Side-chain replacements in a minibinder against diguanylate cyclase

The starting design was a helical minibinder of 75 residues, modelled against a gammaproteobacterial diguanylate cyclase (possibly a single domain of it).

Target: MLARKMDAMAHRDPLTGLANRRHFDRVCKHAIAQGTTLEVPLTVILLDVDFFKRYNDRYGHQAGDECLILVAECLEESVREPGDLVARYGGEEFVVLLQETNLAAGERVAQRIRSTLATRALPHEGSDVAPHLTLSQGFAQWRQGESLVMLLERVDGALYQAKEEGRNGYRLAS

Starting design: MLSEYDKVKRAIRRTWIDMLKNHPEALEAADDLISPPPDADAELEAVEKLYGEDSPAAKTFKKYVELRKKYEELR

Computed backbone of the complex, before any changes:
Amino acid sequence: MLARKMDAMAHRDPLTGLANRRHFDRVCKHAIAQGTTLEVPLTVILLDVDFFKRYNDRYGHQAGDECLILVAECLEESVREPGDLVARYGGEEFVVLLQETNLAAGERVAQRIRSTLATRALPHEGSDVAPHLTLSQGFAQWRQGESLVMLLERVDGALYQAKEEGRNGYRLAS
Amino acid sequence: MLSEYDKVKRAIRRTWIDMLKNHPEALEAADDLISPPPDADAELEAVEKLYGEDSPAAKTFKKYVELRKKYEELR
């Protein structure tokens, strides 16, 4: 009981039930090692909730927590393959590992995530970009020889660009 | 233009990436804690005890902890 509870806390985010950052990093590193050996593609999406501080300021932190839970649900709905992983990477930052997934398929997942969240139409009166909650996304297909660190740096750059170029959308890493 | 809040969030993520690159041993030390909430201070203390509080690993982990505290204040 205690060991199982401590193991769950080591791998899971208690608010959303998603994998945490450390678990994602380990799984993604292993997926990269397998992809290197088997020469199969994988894609990573890094996501951030647009104007989340304004959401908390307007609606309160409890509503903010419920918002993060809703986002986690939308991500899990959009990412349903057994080998894929959805994780909470930070406060309102999420990351998705898509195994056996090339760039074109990864883009379709990014679009599905955006559409799924838009359908939920959670009001966000503090947003500058939509009347509802939106995400910014950066994604990249892993390259042979690329480490987890190098991949994460490229995806971070793409996410930064998505925010700079208008939010509520996705950008491919260069 | 990104806000201070957005910049702090990115700084946290980039500091974590830096630890993955340059100080994986600090991440292993923090992961070995049995404590269910590795509060960030407990994780930092573990890293400092193993590597010294003036080590590059401990300094980077301390920066990460300080950024997380700032994020919680801004959030």

Helix 1 of the binder supplied most of the contacts. Its K9, R10, R13 and R14 faced an acidic patch formed by the target's D48, E92, E93 and D156, while its W16 and I17 rested against target residues including Y89 and L152. Acidic side chains on binder helices 2 and 3 met target R22 and R26, and helix 4 reached target R21 and E92.

All structures and outcomes here were computed, and none was measured experimentally. Each candidate was made from the best design so far, and its replacements were carried forward only where stated.

1. The candidate with L2Q, Y5K and R13E was predicted to lower affinity. It had no reliable pose. Binder L2 had rested on target Y160 and K163, binder Y5 on target K53 and E92, and binder R13 had formed salt bridges with target E93 and D156. Glutamate would plausibly be repelled by those acids, but the three replacements shared the result.

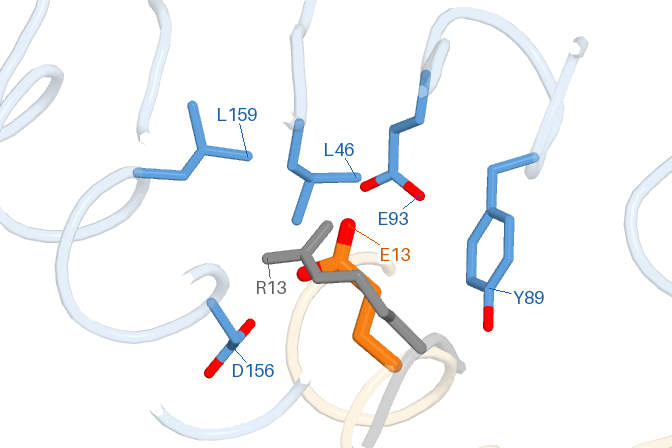
Binder R13E laid onto the earlier pose near target Y89, E93 and D156, with the old side chain gray, the new one orange and target residues blue. The close-ups each come from a single predicted structure, whose polar contacts are dashed; the text goes by what most predictions agree on, which may be fewer bonds.

2. With K9Q and Y71R, the modelled affinity declined. On helix 1, glutamine could hydrogen-bond to target E92 but lacked the charge for lysine's salt bridges to D48 and E92. On helix 4, arginine only grazed target G90 and G91, whereas tyrosine had packed against G91 and E92 and hydrogen-bonded to the latter. Either loss could have mattered.

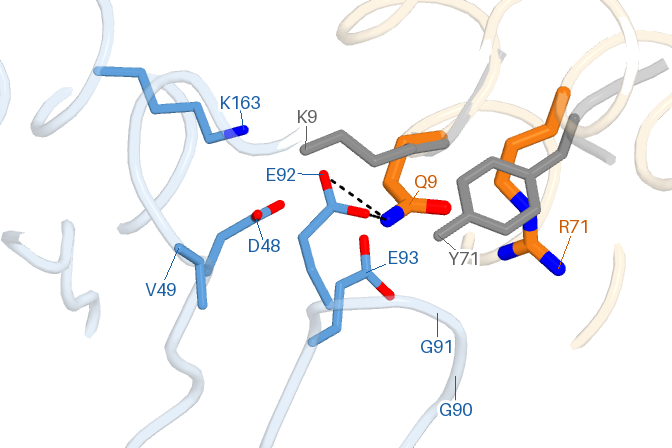
Binder K9Q and Y71R with target D48, G91, E92 and E93.

3. The predicted effect of I17V on binding, judged against the best design so far, was a reduction. This helix 1 residue went from packing against target L152 and E153 to V149 and L152, and neighbouring binder W16 lost contact with target Y89. Valine is one carbon smaller and probably filled the space less well.

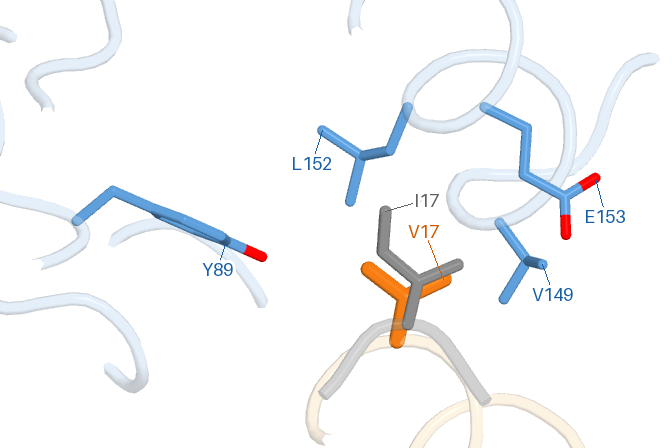
Binder I17V with target Y89, V149, L152 and E153.

4. R10K was computed to be affinity-lowering. The helix 1 arginine had lain against target D156 and Y160, with a salt bridge to D156, while lysine merely brushed Y160. Binder L2 also lost its packing, and binder D6 its bridge to target K163. Positive charge alone seemed insufficient, perhaps because arginine's flat, broad tip can pack and pair at once.

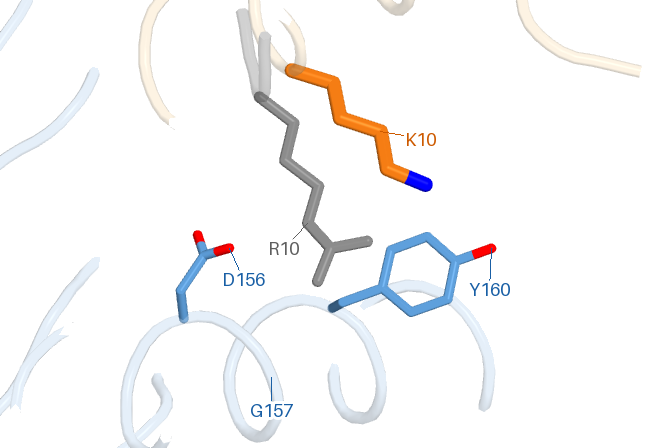
Binder R10K with target D156, G157 and Y160.

5. For Y71F, the expected affinity held steady, and the starting design stayed in place. Removing the hydroxyl from this helix 4 residue ended its hydrogen bond to target E92 and left only a glancing contact. That bond apparently contributed little, although new packing of binder K9 against target E93 may have compensated.

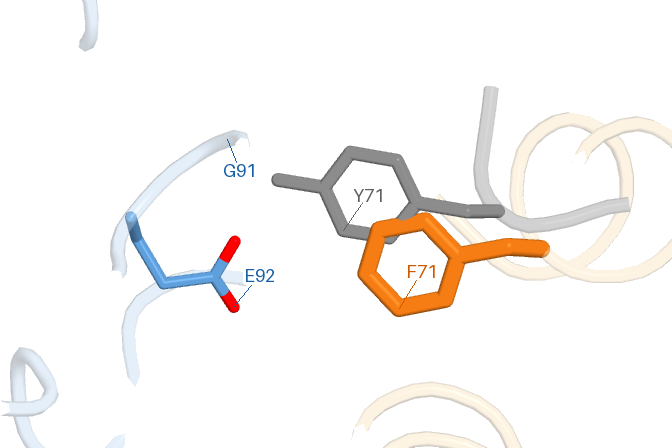
Binder Y71F beside target G91 and E92.

6. The modelled effect of R10V with I17H was a reduction in binding. No dependable pose emerged. Valine could not reproduce the salt bridge to target D156, and histidine put a polar ring where isoleucine had met target L152, so both helix 1 replacements were plausible causes.

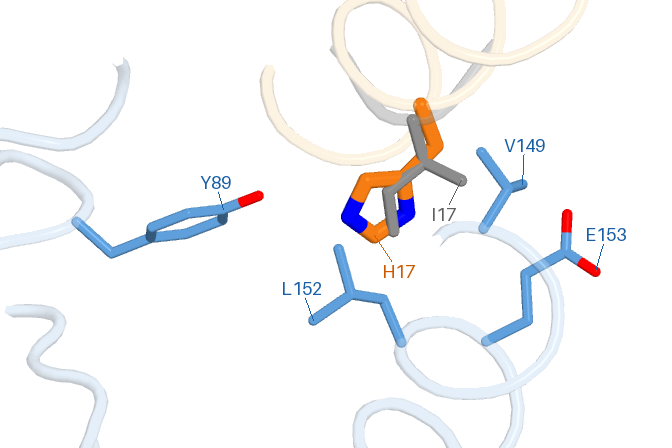
Binder I17H with target V149, L152 and E153.

7. The combination of D6F, R14Y and R75S was predicted to lower affinity sharply. Its placement was uncertain, but each replacement removed a charge that had been paired: binder D6 with target K163 and R167, binder R14 with target D156, and the binder's terminal R75 with target D65. Losing these together probably hurt, as might the added aromatic bulk.

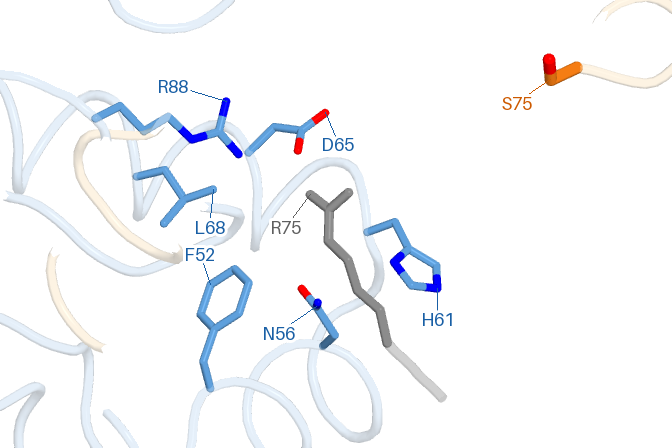
Binder R75S laid onto the earlier pose near target N56, D65 and R88.

8. With L2M, R10K and Y64L, the computed affinity fell. Neither methionine nor lysine kept a lasting target contact, and leucine on helix 4 could not make tyrosine's hydrogen bond to target R21. Binder D6 also lost its bridges to target K163 and R167. The loosening near the binder's N-terminus resembled that seen with R10K alone.

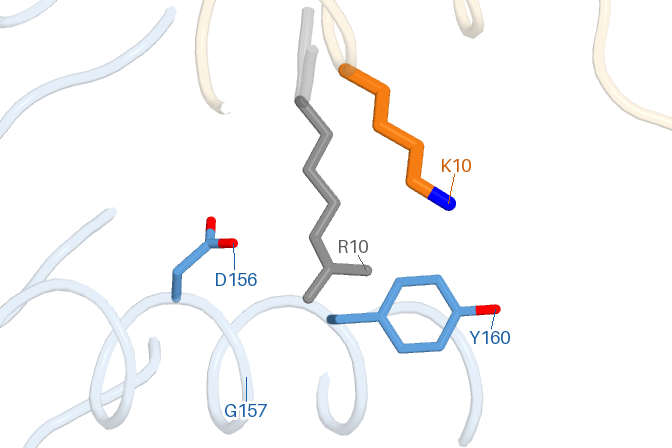
Binder R10K near target D156 and Y160.

9. The predicted effect of P38D on binding was an improvement, and this became the best design so far. The loop proline had only skimmed target R22, and aspartate made no stable contact, so direct contacts did not explain the gain. A negative charge near the target's arginines, or a more flexible loop, may have helped.

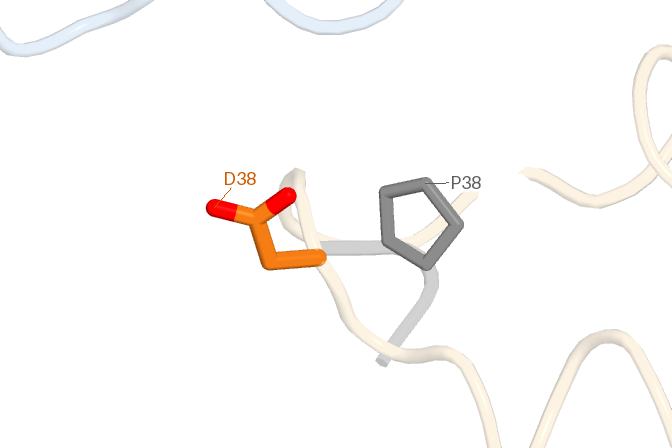
Binder P38D, with the old binder laid onto the new pose and no target residue close enough to draw.

10. Y5K, added to the P38D design, was computed to be strongly affinity-lowering. The binder no longer had a trustworthy pose. This helix 1 tyrosine had packed against target K53 and E92 and hydrogen-bonded to E92. Although lysine might have paired with that glutamate, it gave up the ring and brought a like charge toward target K53, which probably cost more.

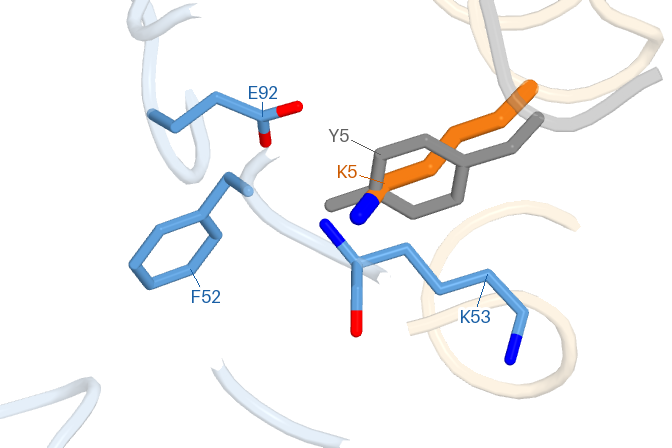
Binder Y5K with target F52, K53 and E92.

11. For R13H with E43D, the modelled affinity declined. Histidine touched target Y89 and D156 but lacked arginine's salt bridges to E93 and D156. On helix 3, the shorter aspartate lost the bridge to target R22. Binder R10 and W16 also shed some packing. Reach may have mattered at both sites, along with charge at position 13, since histidine is mostly neutral.

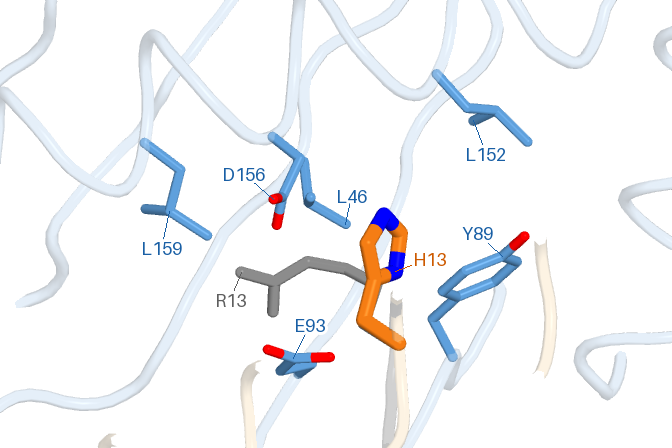
Binder R13H with target L46, Y89, E93 and D156.

12. The expected effect of R13H with P37V was weaker binding. Histidine hydrogen-bonded to target D156 but again made no salt bridges, and binder L2, Y5 and D6 lost contacts. The loop valine kept proline's contact with target M9 and added P14. R13H was therefore the likelier cause, though it was never tested alone.

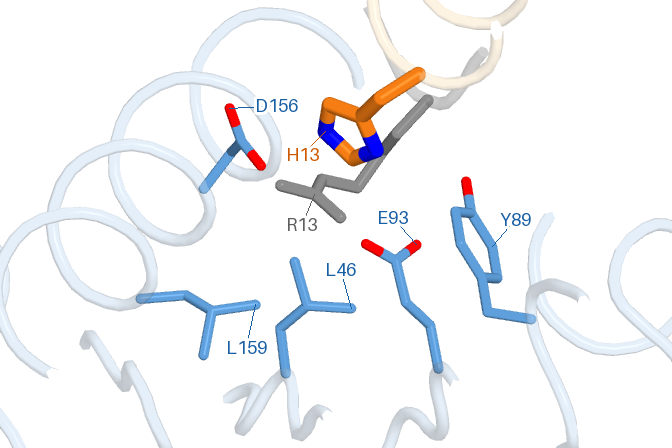
Binder R13H near target Y89, E93, D156 and L159.

13. The candidate with P37E and V47I was predicted to enhance affinity, and both replacements were kept alongside P38D. Loop position 37 lost its packing against target M9 without gaining a steady partner, and position 47 on helix 3 had none before or after. The contacts left the gain unexplained. Longer-range attraction to the target's arginines and better packing within the binder were both possible.

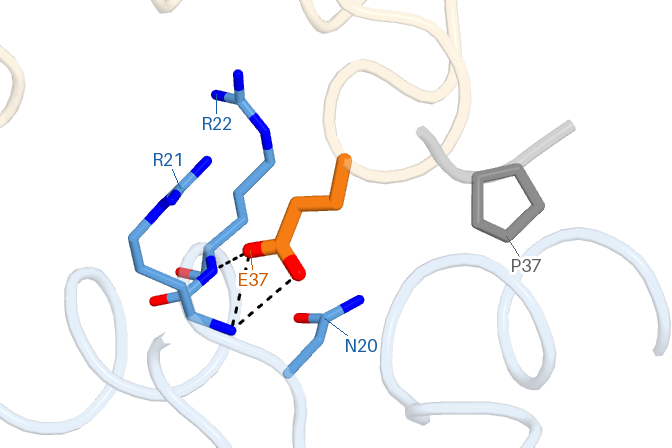
Binder P37E near target N20, R21 and R22, with the old binder laid onto the new pose.

14. With R10Y, R14E and Y64I, the computed affinity dropped steeply. Both helix 1 salt bridges from the replaced arginines to target D156 disappeared, as did the helix 4 hydrogen bond to target R21. The binder shifted, and its L2 and D6 lost contacts. A new bridge from binder E28 to target K29 apparently could not offset a poorer match to the acidic patch.

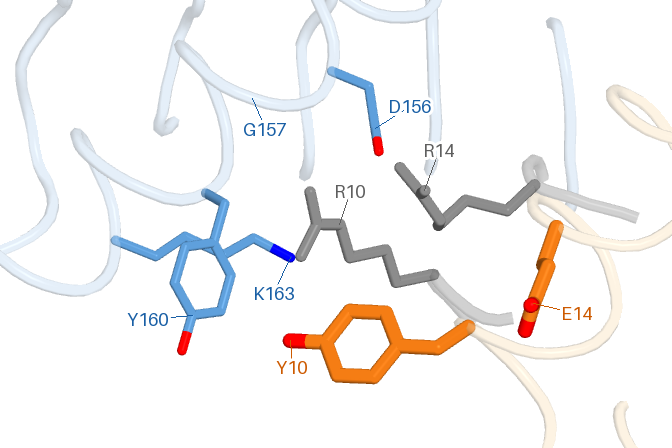
Binder R10Y and R14E with target D156, Y160 and K163.

15. The modelled effect of D31A, S35G and P36D on binding was an improvement, and all three were kept. Where the loop proline had scarcely reached target R22, aspartate packed against target H11 and R22, hydrogen-bonded to H11, made a backbone hydrogen bond with N20 and formed a salt bridge with R26. Binder D38 gained a bridge to target R21. On helix 2, alanine kept its packing against target R22 but lost the salt bridge. Glycine may have let the loop settle, though no replacement was isolated.

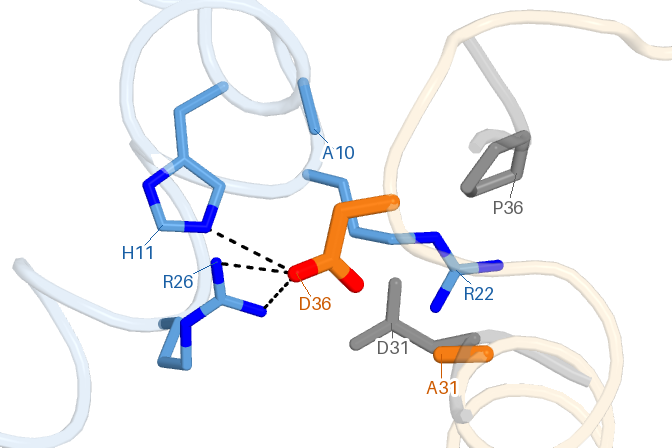
Binder P36D and D31A with target A10, H11, R22 and R26, the old binder laid onto the new pose.

The best design overall carried D31A, S35G, P36D, P37E, P38D and V47I. It was predicted to bind far better than the start, and its interface was modelled with confidence.

Final design: MLSEYDKVKRAIRRTWIDMLKNHPEALEAAADLIGDEDDADAELEAIEKLYGEDSPAAKTFKKYVELRKKYEELR

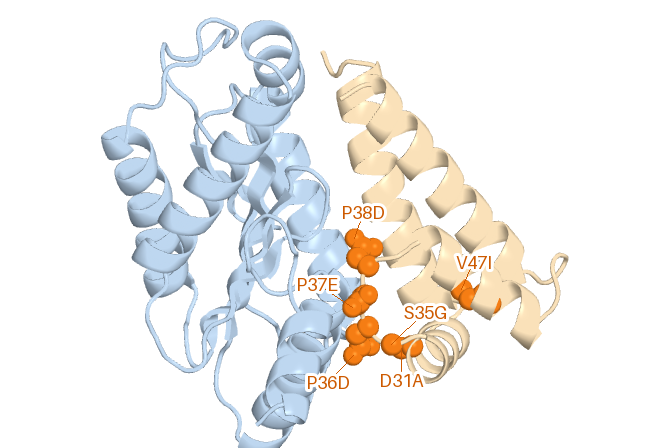
The whole final complex, with the target pale blue, the binder pale orange and side chains that differ from the start as orange spheres.

The predictions favored keeping binder helix 1 as the core of the interface: tyrosine at 5, arginine over lysine at 10, and isoleucine over valine at 17. Combined replacements also suggested keeping binder K9, R13 and R14 against the acidic patch, and binder D6 opposite target K163 and R167. The hydroxyl of binder Y71 appeared dispensable.

Near the target's basic R21, R22 and R26, the predictions favored acidic side chains in place of the prolines at binder positions 36 to 38. They disfavored candidates that shortened, neutralized or reversed the charged side chains of helix 1, or took away its packing surface.